Nanobody variants against a DUF982 domain-containing protein

The target was a DUF982 domain-containing protein from the Rhizobium/Agrobacterium group.

Target sequence: MESGTNGSNFNLIGWRSSNVTSSIKRVFRPLRFDREGNGCIFIGSVEDAIEFVADSWPVRAGEAYENALQACIDGINDRISPNAVRQILYSSATAAGLHVSE

Starting nanobody, numbered sequentially rather than by an antibody scheme: EVQLQASGGGFVQPGGSLRLSCAASGATSGVNLMGWFRQAPGKEREFVSAIISPPSSFHYYADSVKGRFTISRDNSKNTVYLQMNSLRAEDTATYYCAWLLLAKLVTGPPYWGQGTQVTVSS

Computed backbone of the complex, before any changes:
């Protein structure tokens, strides 16, 4: 099976003729990401996770990155649970050398 | 600001093929999704196919086109292609190219290109 998704299940909320933002985020128990020198960020939803992976991942190549990205997209499309996204994000971030804690 | 230029539509008999192109220009940096939607008269715009910017290889198809349509991307030209084979009358629609930063997948909106008409009729 080639990688892909069903068209009717491809959830691109911004493509749905209106900019109605769902008030219900796909929440999970937050992960903490520490930054060198200053500060940390908390990722506690699939919506926040996709932004983090797309904008803040240090090396946007390789298995860890691809797994994190795929998990976030699958979560947005409701193919896997938010907790499953969290677990994959944690293990992928750890494999990529990010300082992540539960 | 992203500008999209779509081309390649036309008139074709059932069973025929067409190839659509969509070139993106402007502020196109960042991990993004490019793809195609279509709208027949009196119908809602529906998803056709999408592909993620390199180095990812992820791509997506609507069930109605899987096996007949192939999406691909030429990174050097920032252009996406949709090869449409085994065309049917129900594929007749205006096809729209779209570009979206992946970080904005939930919040949108995407940038939309002008439509290109595909007509499949004997």

Nothing was measured experimentally: all structures and outcomes came from a prediction model and its assessment of the interface.

The first variant carried L102F in CDR3, and computed binding went down sharply. In the starting design, Leu102 lay against the target's helical residues Ile50 and Leu69. With phenylalanine, the model could not place the binder reliably. The larger ring may have fitted poorly in this particular sequence, but there were no dependable new contacts to confirm that.

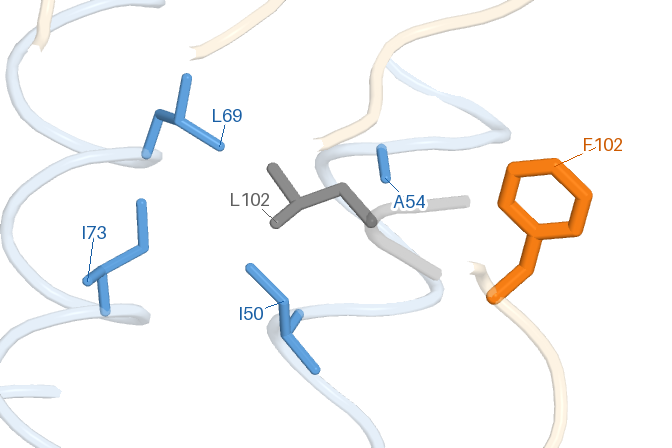
L102F overlaid on the parent pose, with the old side chain gray, the new one orange, and target Ile50, Ala54, Leu69 and Ile73 blue. These views use one predicted model apiece and draw its polar contacts as dashes; the text follows the consensus of the predictions, so the two can differ.

L100F and L105P, both in CDR3, together ranked far lower than the parent sequence. Leu100 had rested on target Trp15, while Leu105 had grazed target Ile13, Gly14 and Ile76. No trustworthy complex emerged. Extra bulk beside the tryptophan or proline's restriction of the loop backbone could each have been responsible.

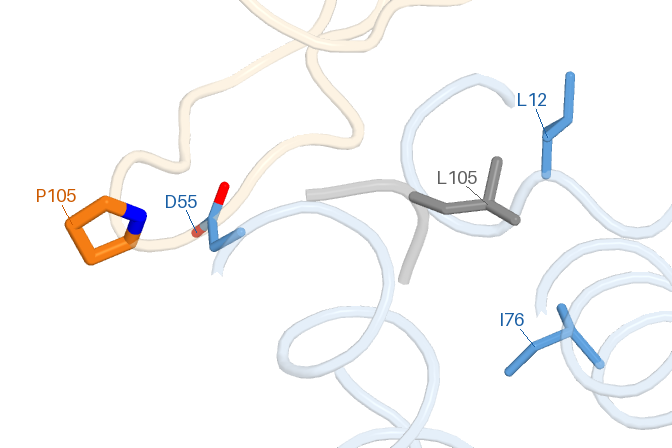
L105P overlaid on the parent pose, with target Leu12, Asp55 and Ile76.

Pairing L102P with G108N in CDR3 had a strongly negative predicted effect, and the binding geometry became uncertain. Proline probably could not replace leucine's hydrophobic reach toward target Ile50 and Leu69. Gly108 had only brushed target Gly14, though losing its flexibility may also have mattered.

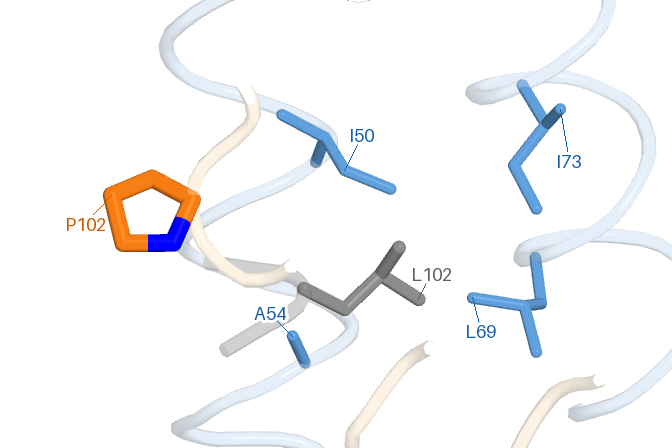
L102P overlaid on the parent pose, with target Ile50, Ala54, Leu69 and Ile73.

With S56A in CDR2 and A103K in CDR3, computed binding went up sharply. Ser56 had skimmed target Glu66 and Leu69, whereas Ala56 settled against Glu66. Ala103 had touched target Glu51, and the longer, positively charged Lys103 formed a salt bridge with target Asp55. That pairing plausibly suited the acidic helix, but the binder also shifted, and neither edit could be credited alone. This variant became the parent sequence.

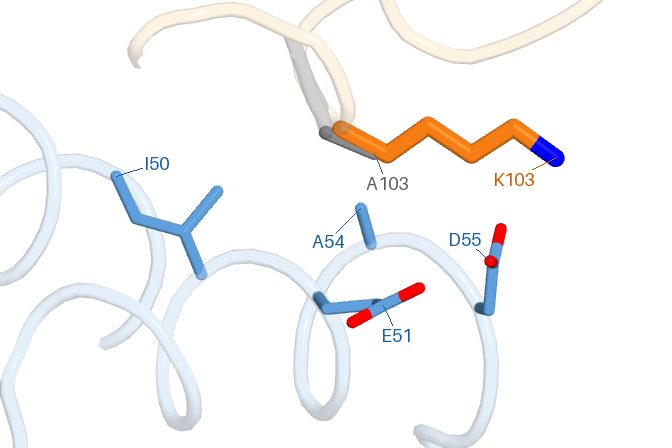
A103K with target Ile50, Glu51, Ala54 and Asp55.

A50R in CDR2 left the ranking essentially unchanged. Binder Ala50 had no consistent partner, while arginine lay against target Trp15. The binder moved, bringing its Phe47 onto target Gly14 and taking its Tyr60 away from target Phe10 and Ile73. The gains and losses may have cancelled, and the edit was not kept.

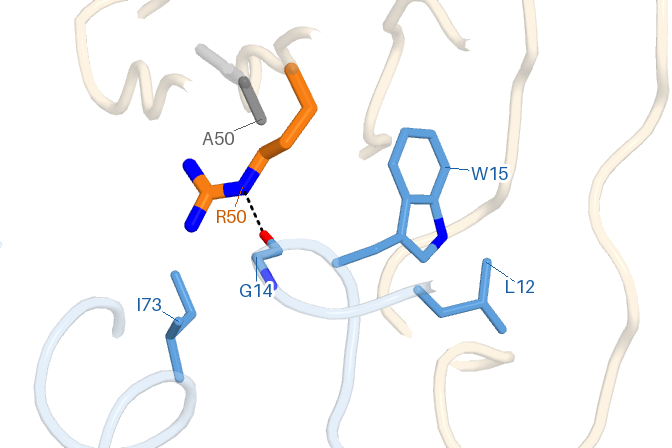
A50R with target Leu12, Gly14, Trp15 and Ile73.

The CDR3 edit G108D had a neutral predicted effect and was set aside. Neither glycine nor aspartate engaged the target steadily, which may explain why the charge was tolerated. Binder Ala98 and Leu100 picked up contacts with target Trp15, without evident benefit.

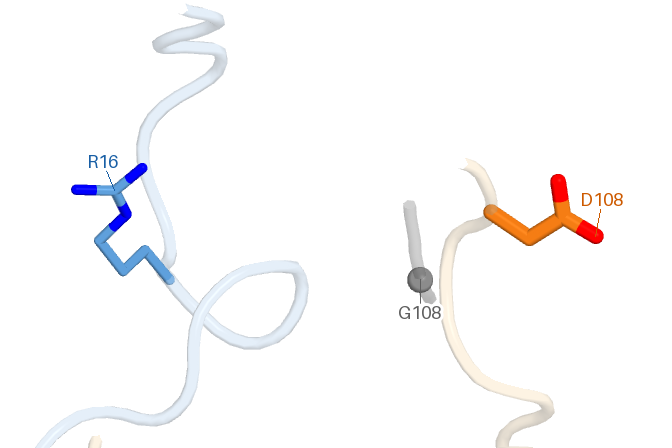
G108D with target Arg16.

V106L and P109E in CDR3 made the nanobody much less likely to bind, by the model. Leu106 kept valine's contacts with target Glu47 and Ile76 and added Ile13. Where Pro109 had no regular partner, glutamate hydrogen-bonded to target Ser17 and the backbone of Ser18. The binder shifted, and its Leu102 gained target Leu69. These added contacts did not explain the loss; removing a proline that shaped the loop was one possible cause.

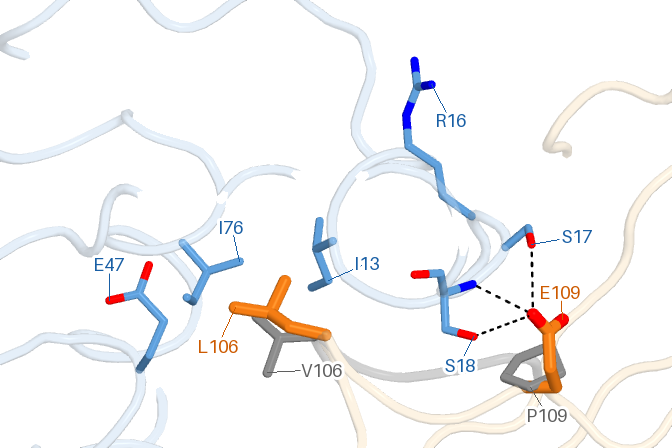
V106L and P109E with target Ile13, Ser17, Ser18, Glu47 and Ile76.

A variant combining L33I in CDR1 with the reversion A56S in CDR2 ranked about level with the parent sequence and was not adopted. Leu33 had contacted target Ile73, and Ala56 target Glu66, but neither replacement held a lasting contact. Serine's return at no apparent cost suggested that A103K had supplied more of the earlier gain, although L33I clouded the comparison.

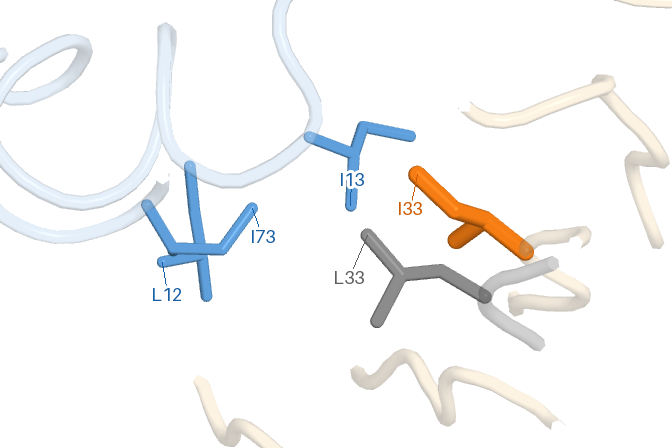
L33I with target Leu12, Ile13 and Ile73.

T107P in CDR3 was predicted to weaken binding greatly. Neither residue made steady contact with the target, yet the binder changed position. The effect was probably indirect: proline restricts the backbone and removes an amide hydrogen, which could have reshaped the loop carrying binder Leu105 and Val106.

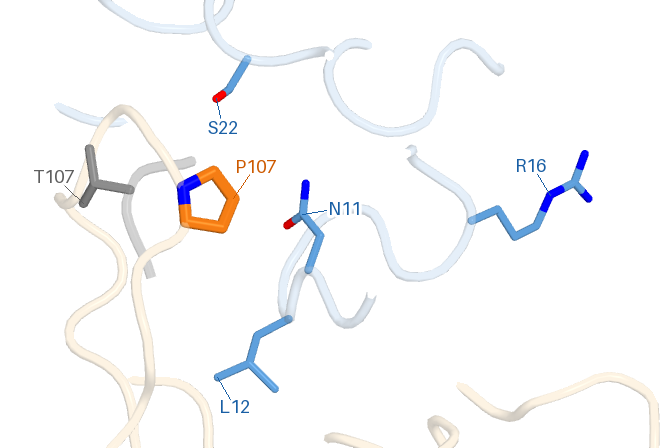
T107P with target Asn11, Leu12, Arg16 and Ser22.

After V31I in CDR1, computed binding stayed about the same. Isoleucine preserved valine's contact with target Leu69 and, being one carbon larger, also reached Ala54. Binder Leu102 gained a contact with Leu69 too. There appeared to be room for the extra bulk but little reward, and Val31 stayed.

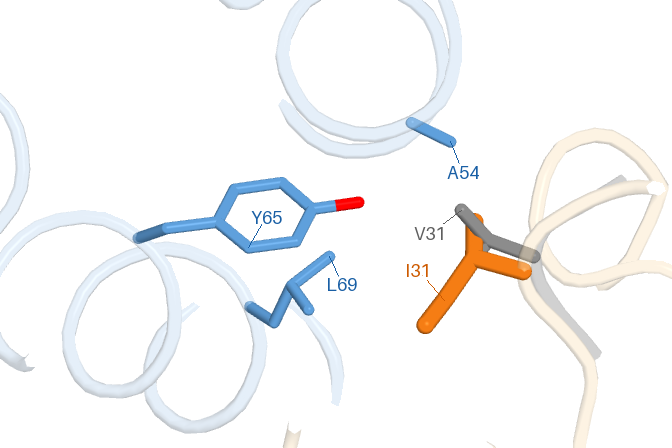
V31I with target Ala54, Tyr65 and Leu69.

The predicted effect of A56V in CDR2 with L105I in CDR3 was negative. Val56 retained target Glu66 and added Leu69, which binder Leu102 also picked up. In the parent sequence, Leu105 sat among target Leu12, Ile50, Ile73 and Ile76, but isoleucine reached only Leu12 and Ile50. Branching closer to the backbone may have suited this hydrophobic patch less well, although the edits were not tested separately.

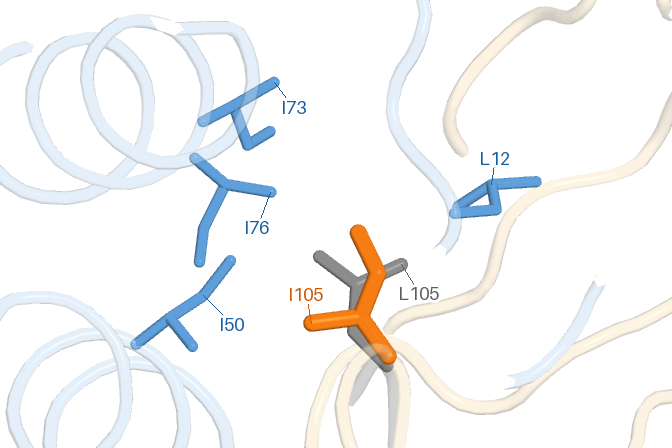
L105I with target Leu12, Ile50, Ile73 and Ile76.

F58H in CDR2 and K103V in CDR3 sent computed binding steeply down. Phe58 had covered target Leu69, Gln70 and Ile73, and Lys103 had paired with target Asp55. The variant yielded no convincing arrangement of the two proteins. Histidine is more polar than phenylalanine and valine cannot form a salt bridge, so either edit could have done the damage.

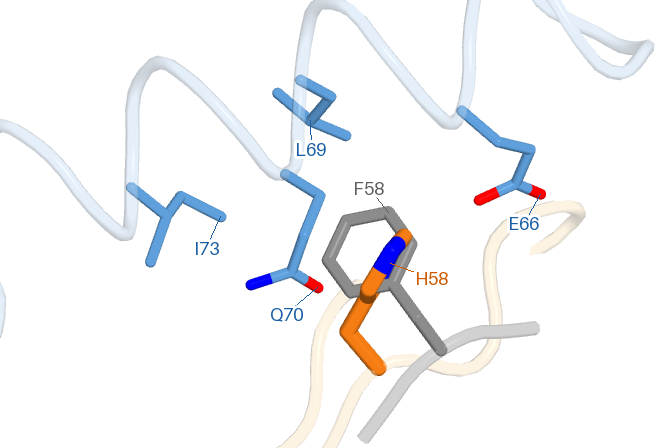
F58H with target Glu66, Leu69, Gln70 and Ile73.

On its own, K103Q in CDR3 made no appreciable difference to the ranking. Glutamine replaced the salt bridge to target Asp55 with a hydrogen bond and lay against Ala54 and Asp55. A long hydrogen-bond donor therefore seemed sufficient here, even without a charge. The parent sequence kept its lysine.

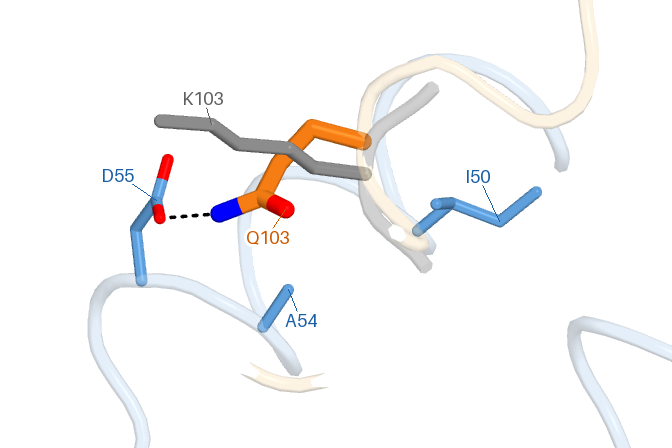
K103Q with target Ile50, Ala54 and Asp55.

A50L in CDR2 was predicted to strengthen binding. Alanine had made no sustained contact, whereas leucine reached Phe10 and Leu12 in a target loop. It probably filled a hydrophobic gap, and it did so without the displacement seen with arginine. The edit joined the parent sequence.

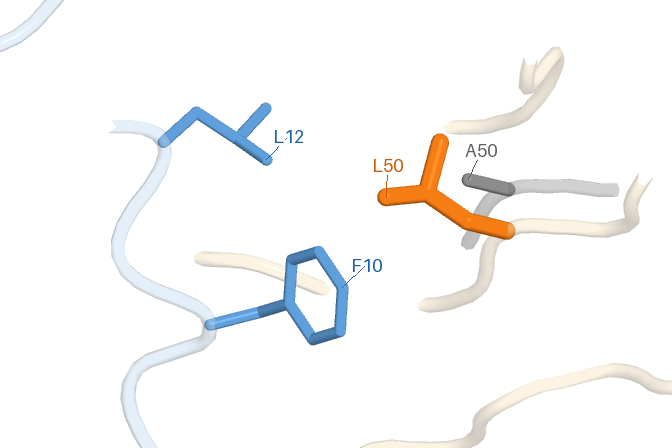
A50L with target Phe10 and Leu12.

L102F returned alongside P110V, both in CDR3, and the variant ranked higher. Leu102 had been touching target Ile50 and Ile73; phenylalanine kept both and spread across Val53, Ala54, Leu69 and Cys72. Val110 rested on target Trp15, as proline had. Binder Lys103 gained target Ala54, while binder Arg45 and Pro55 lost target Trp15 and Ala61, respectively. Since L102F alone had fared so badly in the starting design, the ring's fit between the helices presumably depended on the intervening edits, on P110V, or on both. The pair was carried into the parent sequence.

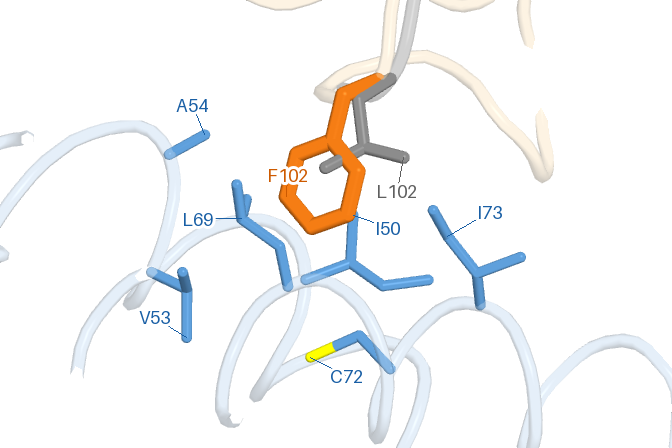
L102F with target Ile50, Val53, Ala54, Leu69, Cys72 and Ile73.

Combining A56E in CDR2 with G108A in CDR3 had a large negative predicted effect. Ala56's contact with target Glu66 disappeared, as did Gly108's light touch on target Gly14. The binder shifted, pulling its Val31 off target Leu69 and its Phe102 off target Val53 and Ala54. Repulsion between the new glutamate and Glu66 was a plausible cause. Position 108 had tolerated aspartate in an earlier parent sequence, but a contribution from G108A could not be excluded.

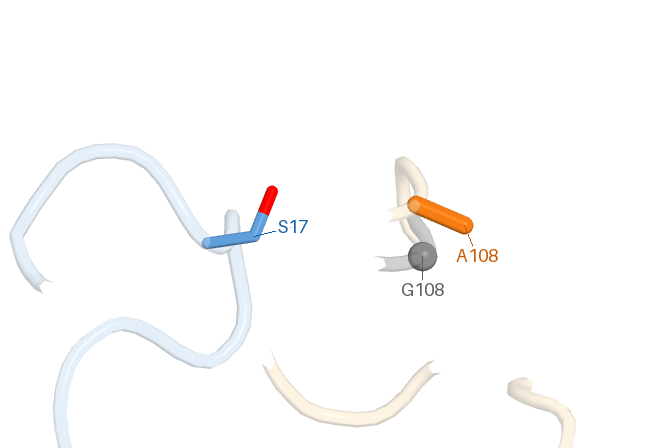
G108A with target Ser17.

With A56H in CDR2 and L105Y in CDR3, the model judged the nanobody far less likely to bind. Ala56 had sat against target Glu66, and Leu105 against target Trp15 and Ile50. The variant could not be positioned with any certainty. Either ring may have been too bulky for its site, and the parent sequence was retained.

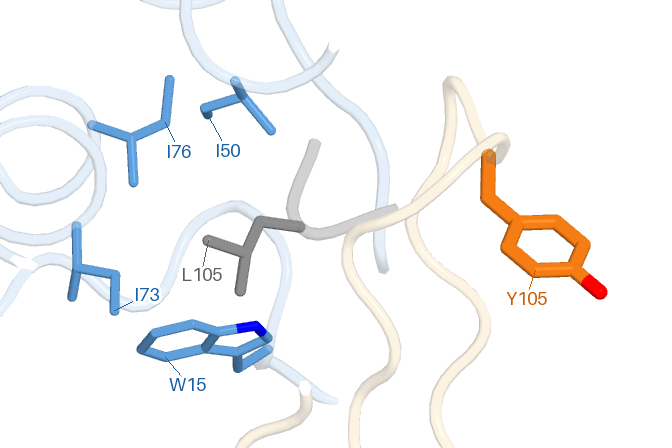
L105Y overlaid on the parent pose, with target Trp15, Ile50, Ile73 and Ile76.

The best design carried A50L, S56A, L102F, A103K and P110V. It ranked far higher than the starting nanobody, and its interface was predicted with confidence.

Final sequence: EVQLQASGGGFVQPGGSLRLSCAASGATSGVNLMGWFRQAPGKEREFVSLIISPPASFHYYADSVKGRFTISRDNSKNTVYLQMNSLRAEDTATYYCAWLLFKKLVTGPVYWGQGTQVTVSS

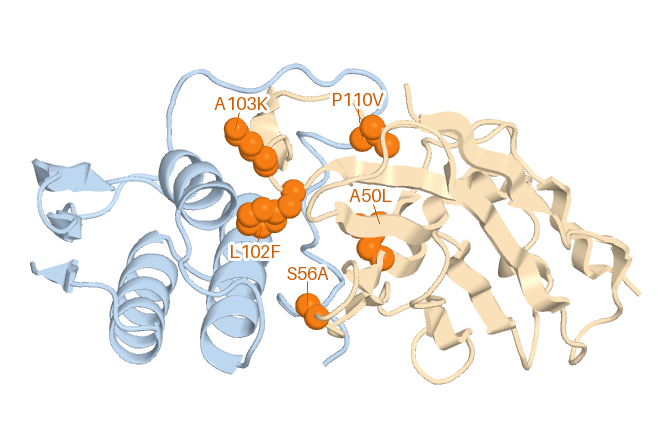
The final complex, with the target pale blue, the binder pale orange, and side chains that differ from the start as orange spheres.

Overall, the predictions favored hydrophobic coverage of two neighboring target surfaces. On the helices, target Ile50, Leu69, Ile73 and Ile76 were covered by binder Phe58, Phe102, Leu105 and Val106, with help from Val31 and Leu33. In the loop, target Phe10, Leu12 and Trp15 met binder Phe37, Phe47, Leu50, Tyr60, Leu100 and Val110; among the edits, only leucine at binder position 50 showed a benefit in isolation. Around this core, the model favored a long donor, lysine or glutamine, at binder position 103 facing target Asp55, and a small residue, alanine or serine, at 56 near target Glu66. Framework Tyr60 and Asp63 added hydrogen bonds to target Asp74 and Ser8, respectively.

The predictions argued against new prolines in CDR3, most directly at 107. On the weaker evidence of paired edits, they also disfavored acidic or bulky residues at binder position 56, histidine at 58, valine at 103, and replacements for Leu100, Leu105, Val106 or Pro109. Phenylalanine at 102 was favored only in the company of other edits, and additional contacts alone did not guarantee better computed binding.